# Minibinder variants against a Porphyromonadaceae DUF5063 protein

The target was a DUF5063 domain-containing protein from Porphyromonadaceae.

Target sequence: MKETNAGSVYSPELIEFATVGVKFCALVEQAAAHRTTDFIDKASKVLPLLYLKTALLPPYEYSEEVDFVEEYITEESYEQVRSAVESLLGSYDSFLDARHSDMQYSDTPVGASIGECLADVYQQVGNLLGVVRQSNDRAIPQAIGRCLTYFGEYWGNRLLAAAGALHELRYSEVYRTWEEEERAED

Starting minibinder: EEDEEDEEDEEEDRENSVFNLEEFLYKLAKKAVKSMGDEDDEEDEEKAKKLYEAMEKFIEKVNEELDID

A model of the two together, with the target as the first chain:
């Protein structure tokens, strides 16, 4: 039996998650407006923080059969984020994901996309924030529960995969080259 | 003289964003305080004030560190 703060679904953990989540959503929605180095630098900071704040959310239970939770991120919004990130990163959007389950004893890496990983995270974060924004207090525990269930099953790994790929870009010679090009433009 | 359509284009770009960041975050903080305020106890008022101040500090810190609009 868990006792939460009496009668409040608006825990400090939820508020901190929402604060980081809206920053993440803004970053990926506006990916095209960033210089490539700026996007990589900001994403490499916000993703670990988002992972932590998600993991700290109250562990509400969720059942697909009895809980209805609205979805807010459309296929169109997902694709807009995916393609904006892909366009910004160009060929560096693709990476080899060593954590993919299909690579257990395989010498063949599994190709992955930073844009797809970030769009997956965006979908899940945005769906939870959408419920919170609508101020339906009864739906918030169910939305957190759904978000955390999928975090454990799915998008937590997508988040970490993208963060790893972005970390490698952030500290690469290519990043230094981009910084030099951007400084020359200024 | 021109009506500055460039400002309206910028408004459309902001309207495509999933969330209005500042209003949303402070609205959420107000809801947190309101949901704690069922008690006429002075201790509950102090807890609500502390919670709001902590949320404000976190929002400010994130804005400073991440610099994402």
């Amino acid at each position: 039996m868990k006792e939460t703060n009496a009668g409040s679904v608006y825990s400090p953990e939820l508020i901190e998650f929402a604060t980081v989540g809206v920053k993440f959503c803004a970053l990926v929605e506006q990916a095209a407006a960033h210089r490539t180095t700026d996007f990589i630098d900001k994403a490499s900071k916000v993703l670990p923080l988002l992972y932590l704040k998600t993991a700290l959310l109250p562990p509400y239970e969720y059942s697909e059969e009895v809980d209805f939770v609205e979805e807010y991120i459309t296929e169109e919004s997902y694709e807009q984020v995916r393609s904006a990130v892909e366009s910004l990163l160009g060929s560096y959007d693709s990476f080899l994901d060593a954590r993919h389950s299909d690579m257990q004893y395989s010498d063949t890496p599994v190709g992955a996309s930073i844009g797809e990983c970030l769009a997956d995270v965006y979908q899940q974060v945005g769906n939870l924030l959408g419920v919170v924004r609508q101020s339906n207090d009864r739906a918030i525990p169910q939305a957190i529960g759904r978000c955390l269930t999928y975090f454990g099953e799915y998008w937590g790994n997508r988040l970490l995969a993208a963060a790893g790929a972005l970390h490698e870009l952030r500290y690469s010679e290519v990043y230094r080259t981009w910084e030099e090009e951007e400084r020359a433009e200024d | 003289e021109e009506d500055e359509e460039d400002e309206e284009d910028e408004e459309e770009d902001r309207e495509n964003s999933v969330f209005n960041l500042e209003e949303f975050l402070y609205k959420l903080a107000k809801k947190a305080v309101k949901s704690m305020g069922d008690e006429d106890d002075e201790e509950d008022e102090e807890k609500a004030k502390k919670l709001y101040e902590a949320m404000e500090k976190f929002i400010e810190k994130v804005n400073e560190e991440l610099d994402i609009d």

All structures and effects on binding described here came from computation, not from measurement.

## Contacts along the binder's two helices

The first variant combined L21P and I59Y, and it was predicted to boost binding greatly over the starting design. In the binder's first helix, L21 had rested against target V22; proline kept that contact and also reached target A26. In the second helix, I59 had lain against target T19, whereas tyrosine lay against target K23. The binder settled into a somewhat different position: its S17 gained a hydrogen bond to target Q30, its F19 reached target V22, and its K31 traded a hydrogen bond to target S135 for one to the backbone of V132. Binder L28 lost touch with target I15 and V132.

Proline is often well tolerated at the start of a helix, and an aromatic ring can cover the aliphatic part of a lysine. Either might have helped, but their contributions could not be separated. This variant became the reference, carrying both substitutions forward.

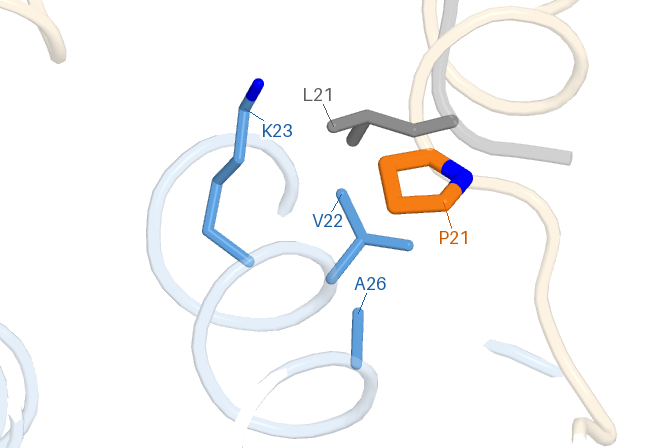
Close-up of binder L21P with target V22, K23 and A26, showing the old side chain in gray, the new one in orange and the target's residues in blue. The close-ups each come from a single predicted structure, whose polar contacts are dashed; some don't hold up in repeat predictions, and the text doesn't count them.

F58H and Y59H, made together in the second helix, were computed to be strongly unfavorable. F58 had sat among target E16, T19, V20 and K53, and histidine held no lasting contact there. At position 59, histidine left target K23 for E16 and T19. The smaller, more polar rings probably covered this surface less well, though the loss could not be assigned to either one. The reference kept F58 and Y59.

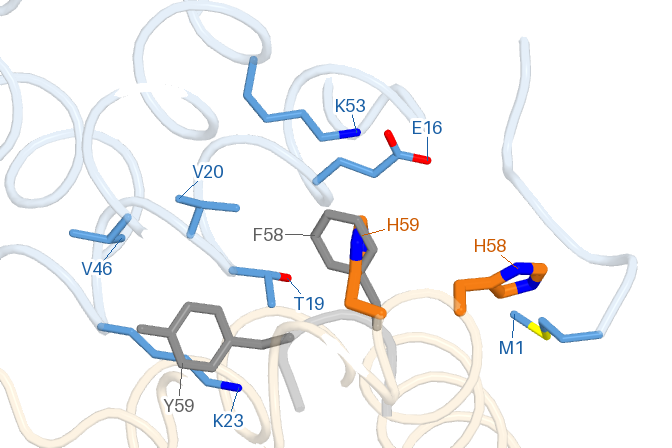
Close-up of binder Y59H and F58H with target M1, E16, T19, V20, K23, V46 and K53.

## The loop before the first helix

Pairing F19S with M55A was predicted to diminish binding sharply. Binder F19, in the loop, had nestled among target V22, C25, G126, L129 and R133, and serine maintained none of these contacts. In the second helix, shortening M55 to alanine left it only grazing target I15. The binder moved, bringing its L28 against target I15 and V132 but giving up the hydrogen bonds from its S17 to target Q30 and from its V18 backbone to target E29 and R133. Both substitutions removed nonpolar bulk from the interface, a plausible cause of the decline, and neither was kept.

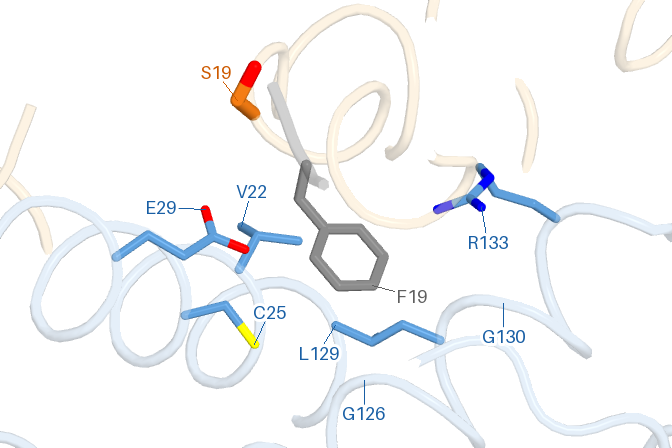
Close-up of binder F19S with target V22, C25, E29, G126, L129, G130 and R133.

A variant with F19W and L28W was computed to be highly unfavorable. In the reference, F19 occupied its pocket and L28, in the first helix, leaned on target Y10. With both tryptophans present, the binder could not be placed reliably on the target, so no new contacts could be read. Crowding at either site was possible but not established. The reference was unchanged.

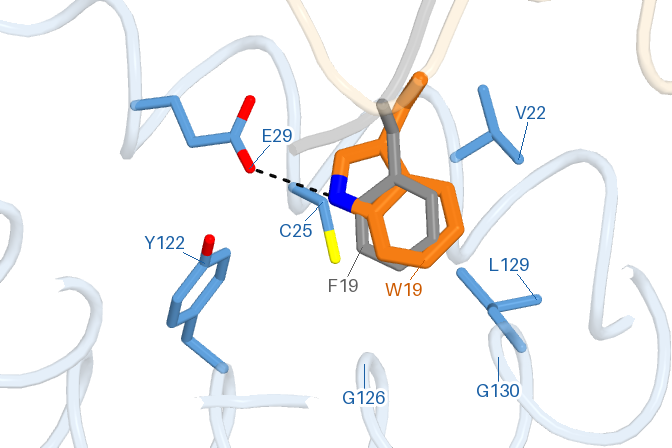
Close-up of binder F19W with target V22, C25, E29, Y122, G126, L129 and G130.

When F19W was combined with V18D, the prediction was for greatly diminished binding. Binder V18 had touched target I73 while its backbone hydrogen-bonded to target E29 and R133; aspartate made no persistent contact. Of the residues that had surrounded F19, tryptophan retained only target R133. The binder shifted, with its L25 and L28 finding new nonpolar contacts while its P21 parted from target A26. The larger ring may have fitted the pocket poorly, or the aspartate may have been repelled by target E29. Both substitutions were dropped.

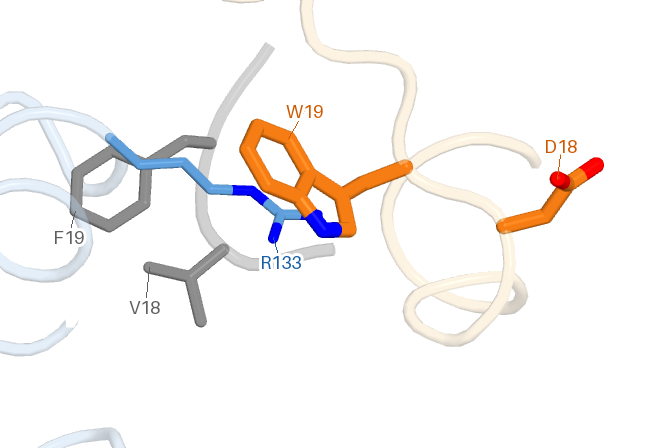
Close-up of binder F19W and V18D with target R133, the old binder superimposed on the new pose.

## Charged positions on the second helix

On its own, E56R was computed to be very unfavorable. Binder E56 had formed a salt bridge with target K23, and arginine found no stable partner. Smaller changes appeared elsewhere, including binder D67 coming close to the like-charged target D38. The simplest inference was that reversing the charge had removed an attraction and put a positive group near a lysine. E56 stayed in the reference.

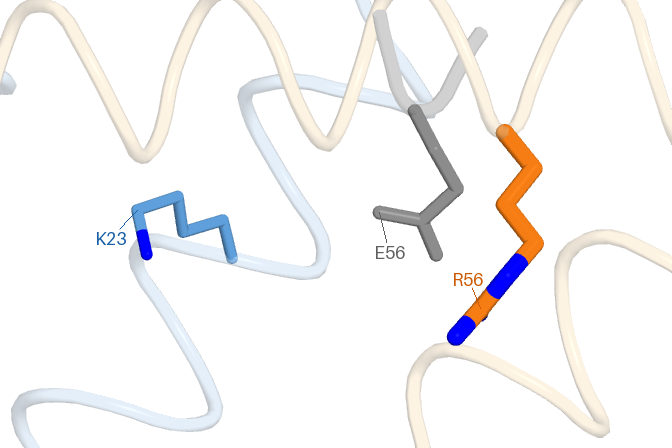
Close-up of binder E56R with target K23.

E64W was predicted to leave binding about the same. Neither the glutamate nor the tryptophan made sustained contact with the target, so the large nonpolar ring apparently had nothing to bury itself against. The substitution was not adopted.

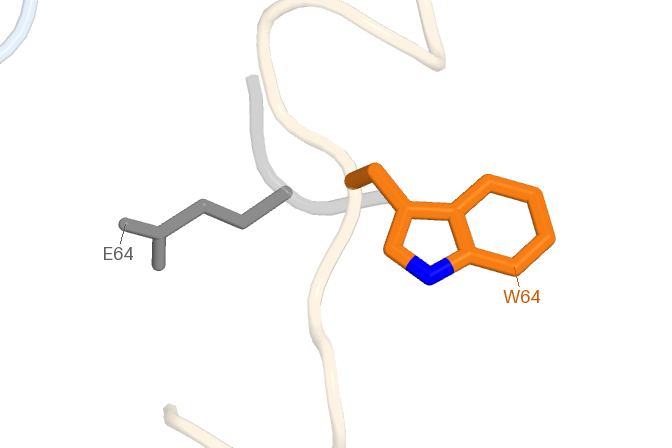
Close-up of binder E64W, with the old binder superimposed on the new pose and no target residue near enough to draw.

## The loop and the face of the first helix

The single substitution F19K was predicted to diminish binding severely. Lysine lost the phenylalanine's contacts with target V22, C25, G126, L129 and R133. The binder was repositioned, and the hydrogen bonds made by its S17 and its V18 backbone disappeared. New contacts from binder L25 to target A18, and from binder L28 to target I15 and V132, did not make up for this. A positive charge was presumably ill suited to a largely nonpolar pocket bordered by an arginine. The reference retained F19.

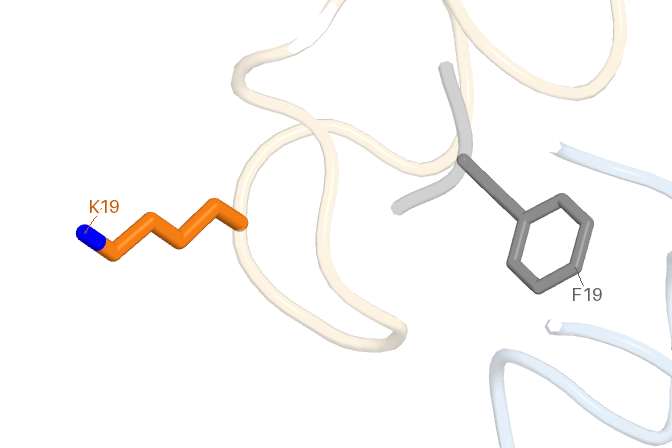
Close-up of binder F19K, with the old binder superimposed on the new pose and no target residue near enough to draw.

For L25G with M55F, the computed effect was strongly unfavorable. Binder L25 had covered target T19 and V22, and binder M55 had met target I15. The variant gave no trustworthy model of the complex. Glycine removes a side chain and tends to destabilize a helix, while phenylalanine is bulkier and less adaptable than methionine, so either could have been responsible. Neither was carried forward.

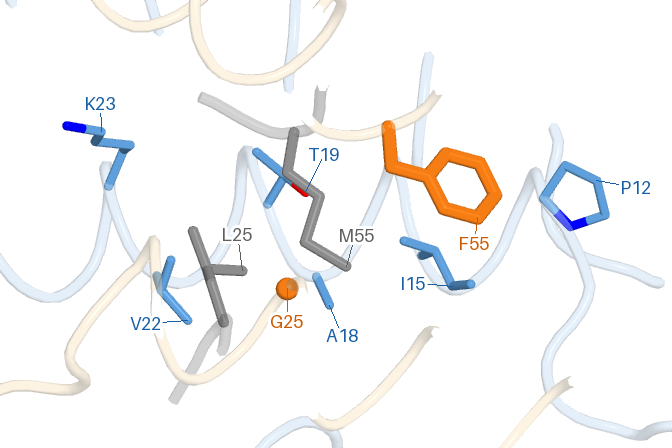
Close-up of binder M55F and L25G with target P12, I15, A18, T19, V22 and K23.

F24I together with E64D was predicted to diminish binding by a wide margin. Binder F24, in the first helix, had bridged target V22, L129, V132 and R133, whereas binder E64 had stood clear of the target. The variant's placement was too uncertain for contacts to be assigned. Replacing a broad ring with a shorter, branched side chain seemed the likelier cause, although aspartate also favors helices less than glutamate does. The reference remained as it was.

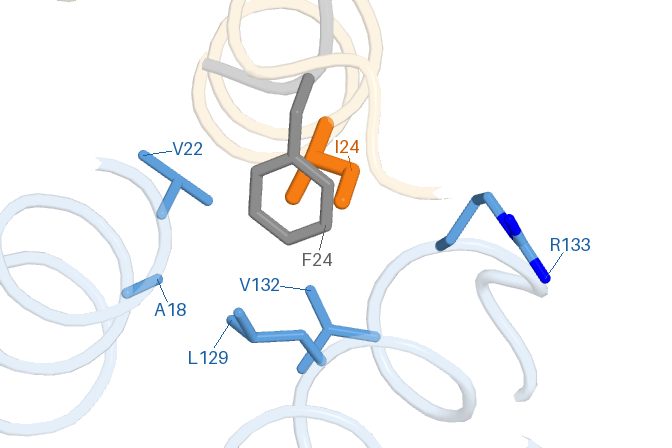
Close-up of binder F24I with target A18, V22, L129, V132 and R133.

Tested alone, F19L was computed to be markedly unfavorable. Leucine lay against target Q30 instead of entering the pocket that phenylalanine had filled, and the hydrogen bonds from binder S17 and the V18 backbone were again lost. Nonpolar character was therefore not enough. Taken with the serine, tryptophan and lysine variants, this suggested that the size and flat shape of phenylalanine seated the loop and let its neighbors form their hydrogen bonds. F19 was kept.

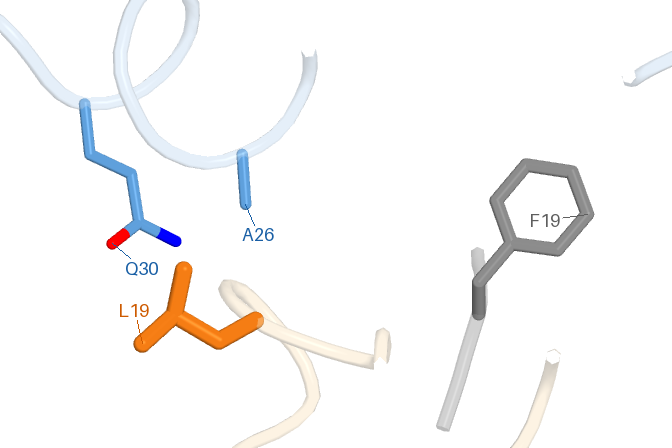
Close-up of binder F19L with target A26 and Q30, the old binder superimposed on the new pose.

## The rim and core of the interface

V62Q, in the second helix, was predicted to boost binding. Valine had only just reached target L49, while glutamine made full contact with it. The longer side chain probably closed a gap with its methylene groups, and glutamine also suits a helix better than valine. No new hydrogen bond accompanied the gain. This variant became the reference, adding V62Q to L21P and I59Y.

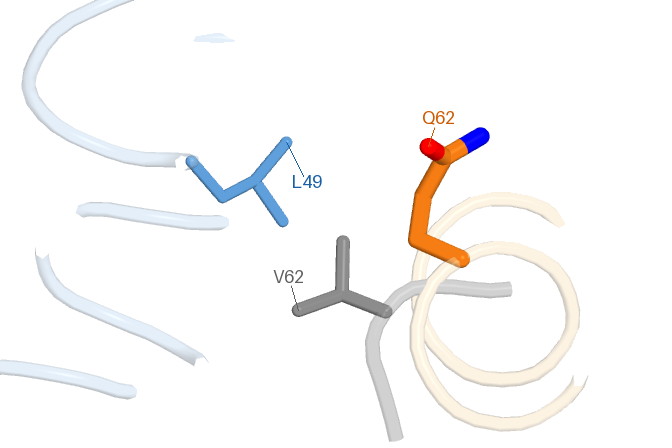
Close-up of binder V62Q with target L49, the old binder superimposed on the new pose.

In the loop, V18L was computed to be roughly neutral. Leucine preserved the valine's backbone hydrogen bonds to target E29 and R133. Because these came from the main chain, swapping one aliphatic side chain for another plausibly mattered little. The reference kept V18.

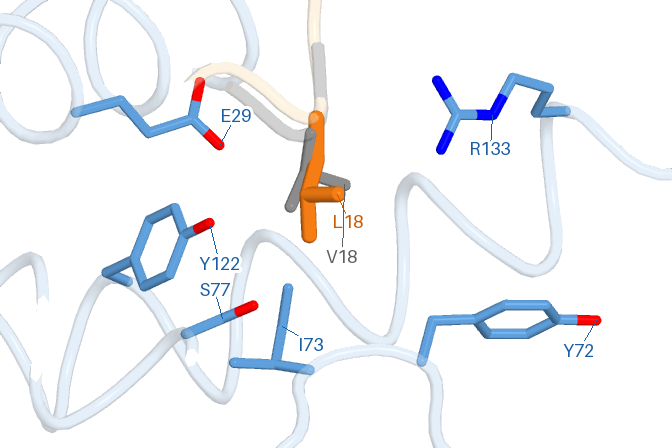
Close-up of binder V18L with target E29, Y72, I73, S77, Y122 and R133.

The first-helix substitution F24M was predicted to diminish binding greatly. Methionine touched the same target residues as phenylalanine, namely V22, L129, V132 and R133, so the contacts alone did not explain the result. A rigid, flat ring may have filled the site more snugly than a flexible chain, a reading that also fitted the isoleucine variant. F24 was retained.

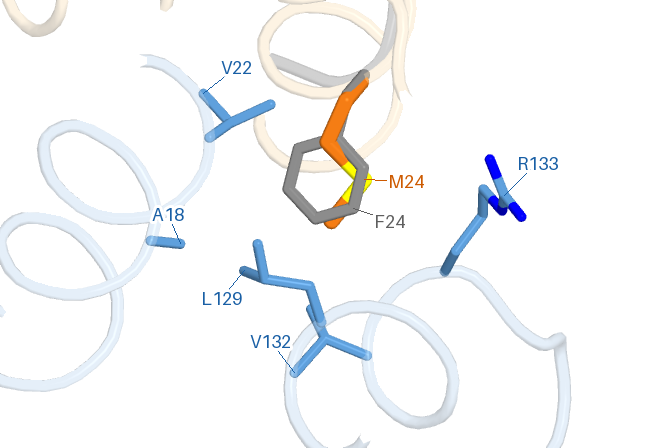
Close-up of binder F24M with target A18, V22, L129, V132 and R133.

Predicted binding was essentially unchanged by D69N. At the binder's C terminus, neither aspartate nor asparagine engaged the target consistently, which probably explained why removing the charge had so little effect. The substitution was not taken up.

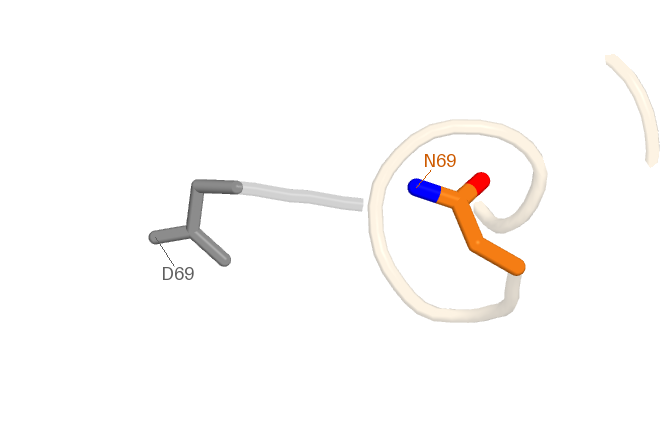
Close-up of binder D69N, with the old binder superimposed on the new pose and no target residue near enough to draw.

## The assembled interface

The best design overall carried L21P, I59Y and V62Q. It was predicted to bind far better than the starting design, and its interface was modelled with confidence.

Final sequence: EEDEEDEEDEEEDRENSVFNPEEFLYKLAKKAVKSMGDEDDEEDEEKAKKLYEAMEKFYEKQNEELDID

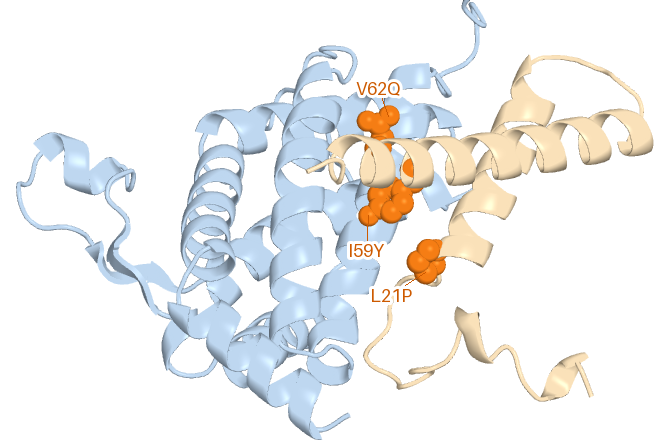
The whole final complex, with the target in pale blue, the binder in pale orange and the side chains that differ from the start as orange spheres.

The predictions favored phenylalanine at two binder positions: F19, in the pocket formed by target V22, C25, G126, L129 and R133, and F24, against target V22, L129, V132 and R133. Beside them, the backbone at binder position 18 hydrogen-bonded to target E29 and R133 with either valine or leucine present. Along the first helix, the favored design placed P21 and L25 over target V22, and L28 and K31 against target Y10.

On the second helix, the predictions favored an acidic E56 opposite target K23 and a side chain at position 62 long enough to reach target L49, as glutamine did. The favored design also set M55 against target I15, F58 among target E16, T19, V20 and K53, and Y59 against target V20 and K23. Support for these three, as for P21, L25 and L28, came only from paired substitutions.

The clearest changes to avoid, by these predictions, were replacing F19 or F24, even with another nonpolar residue, and putting a positive charge at position 56. Binder positions 64 and 69 lay away from the target, and neither tryptophan at the former nor asparagine at the latter offered a computed gain.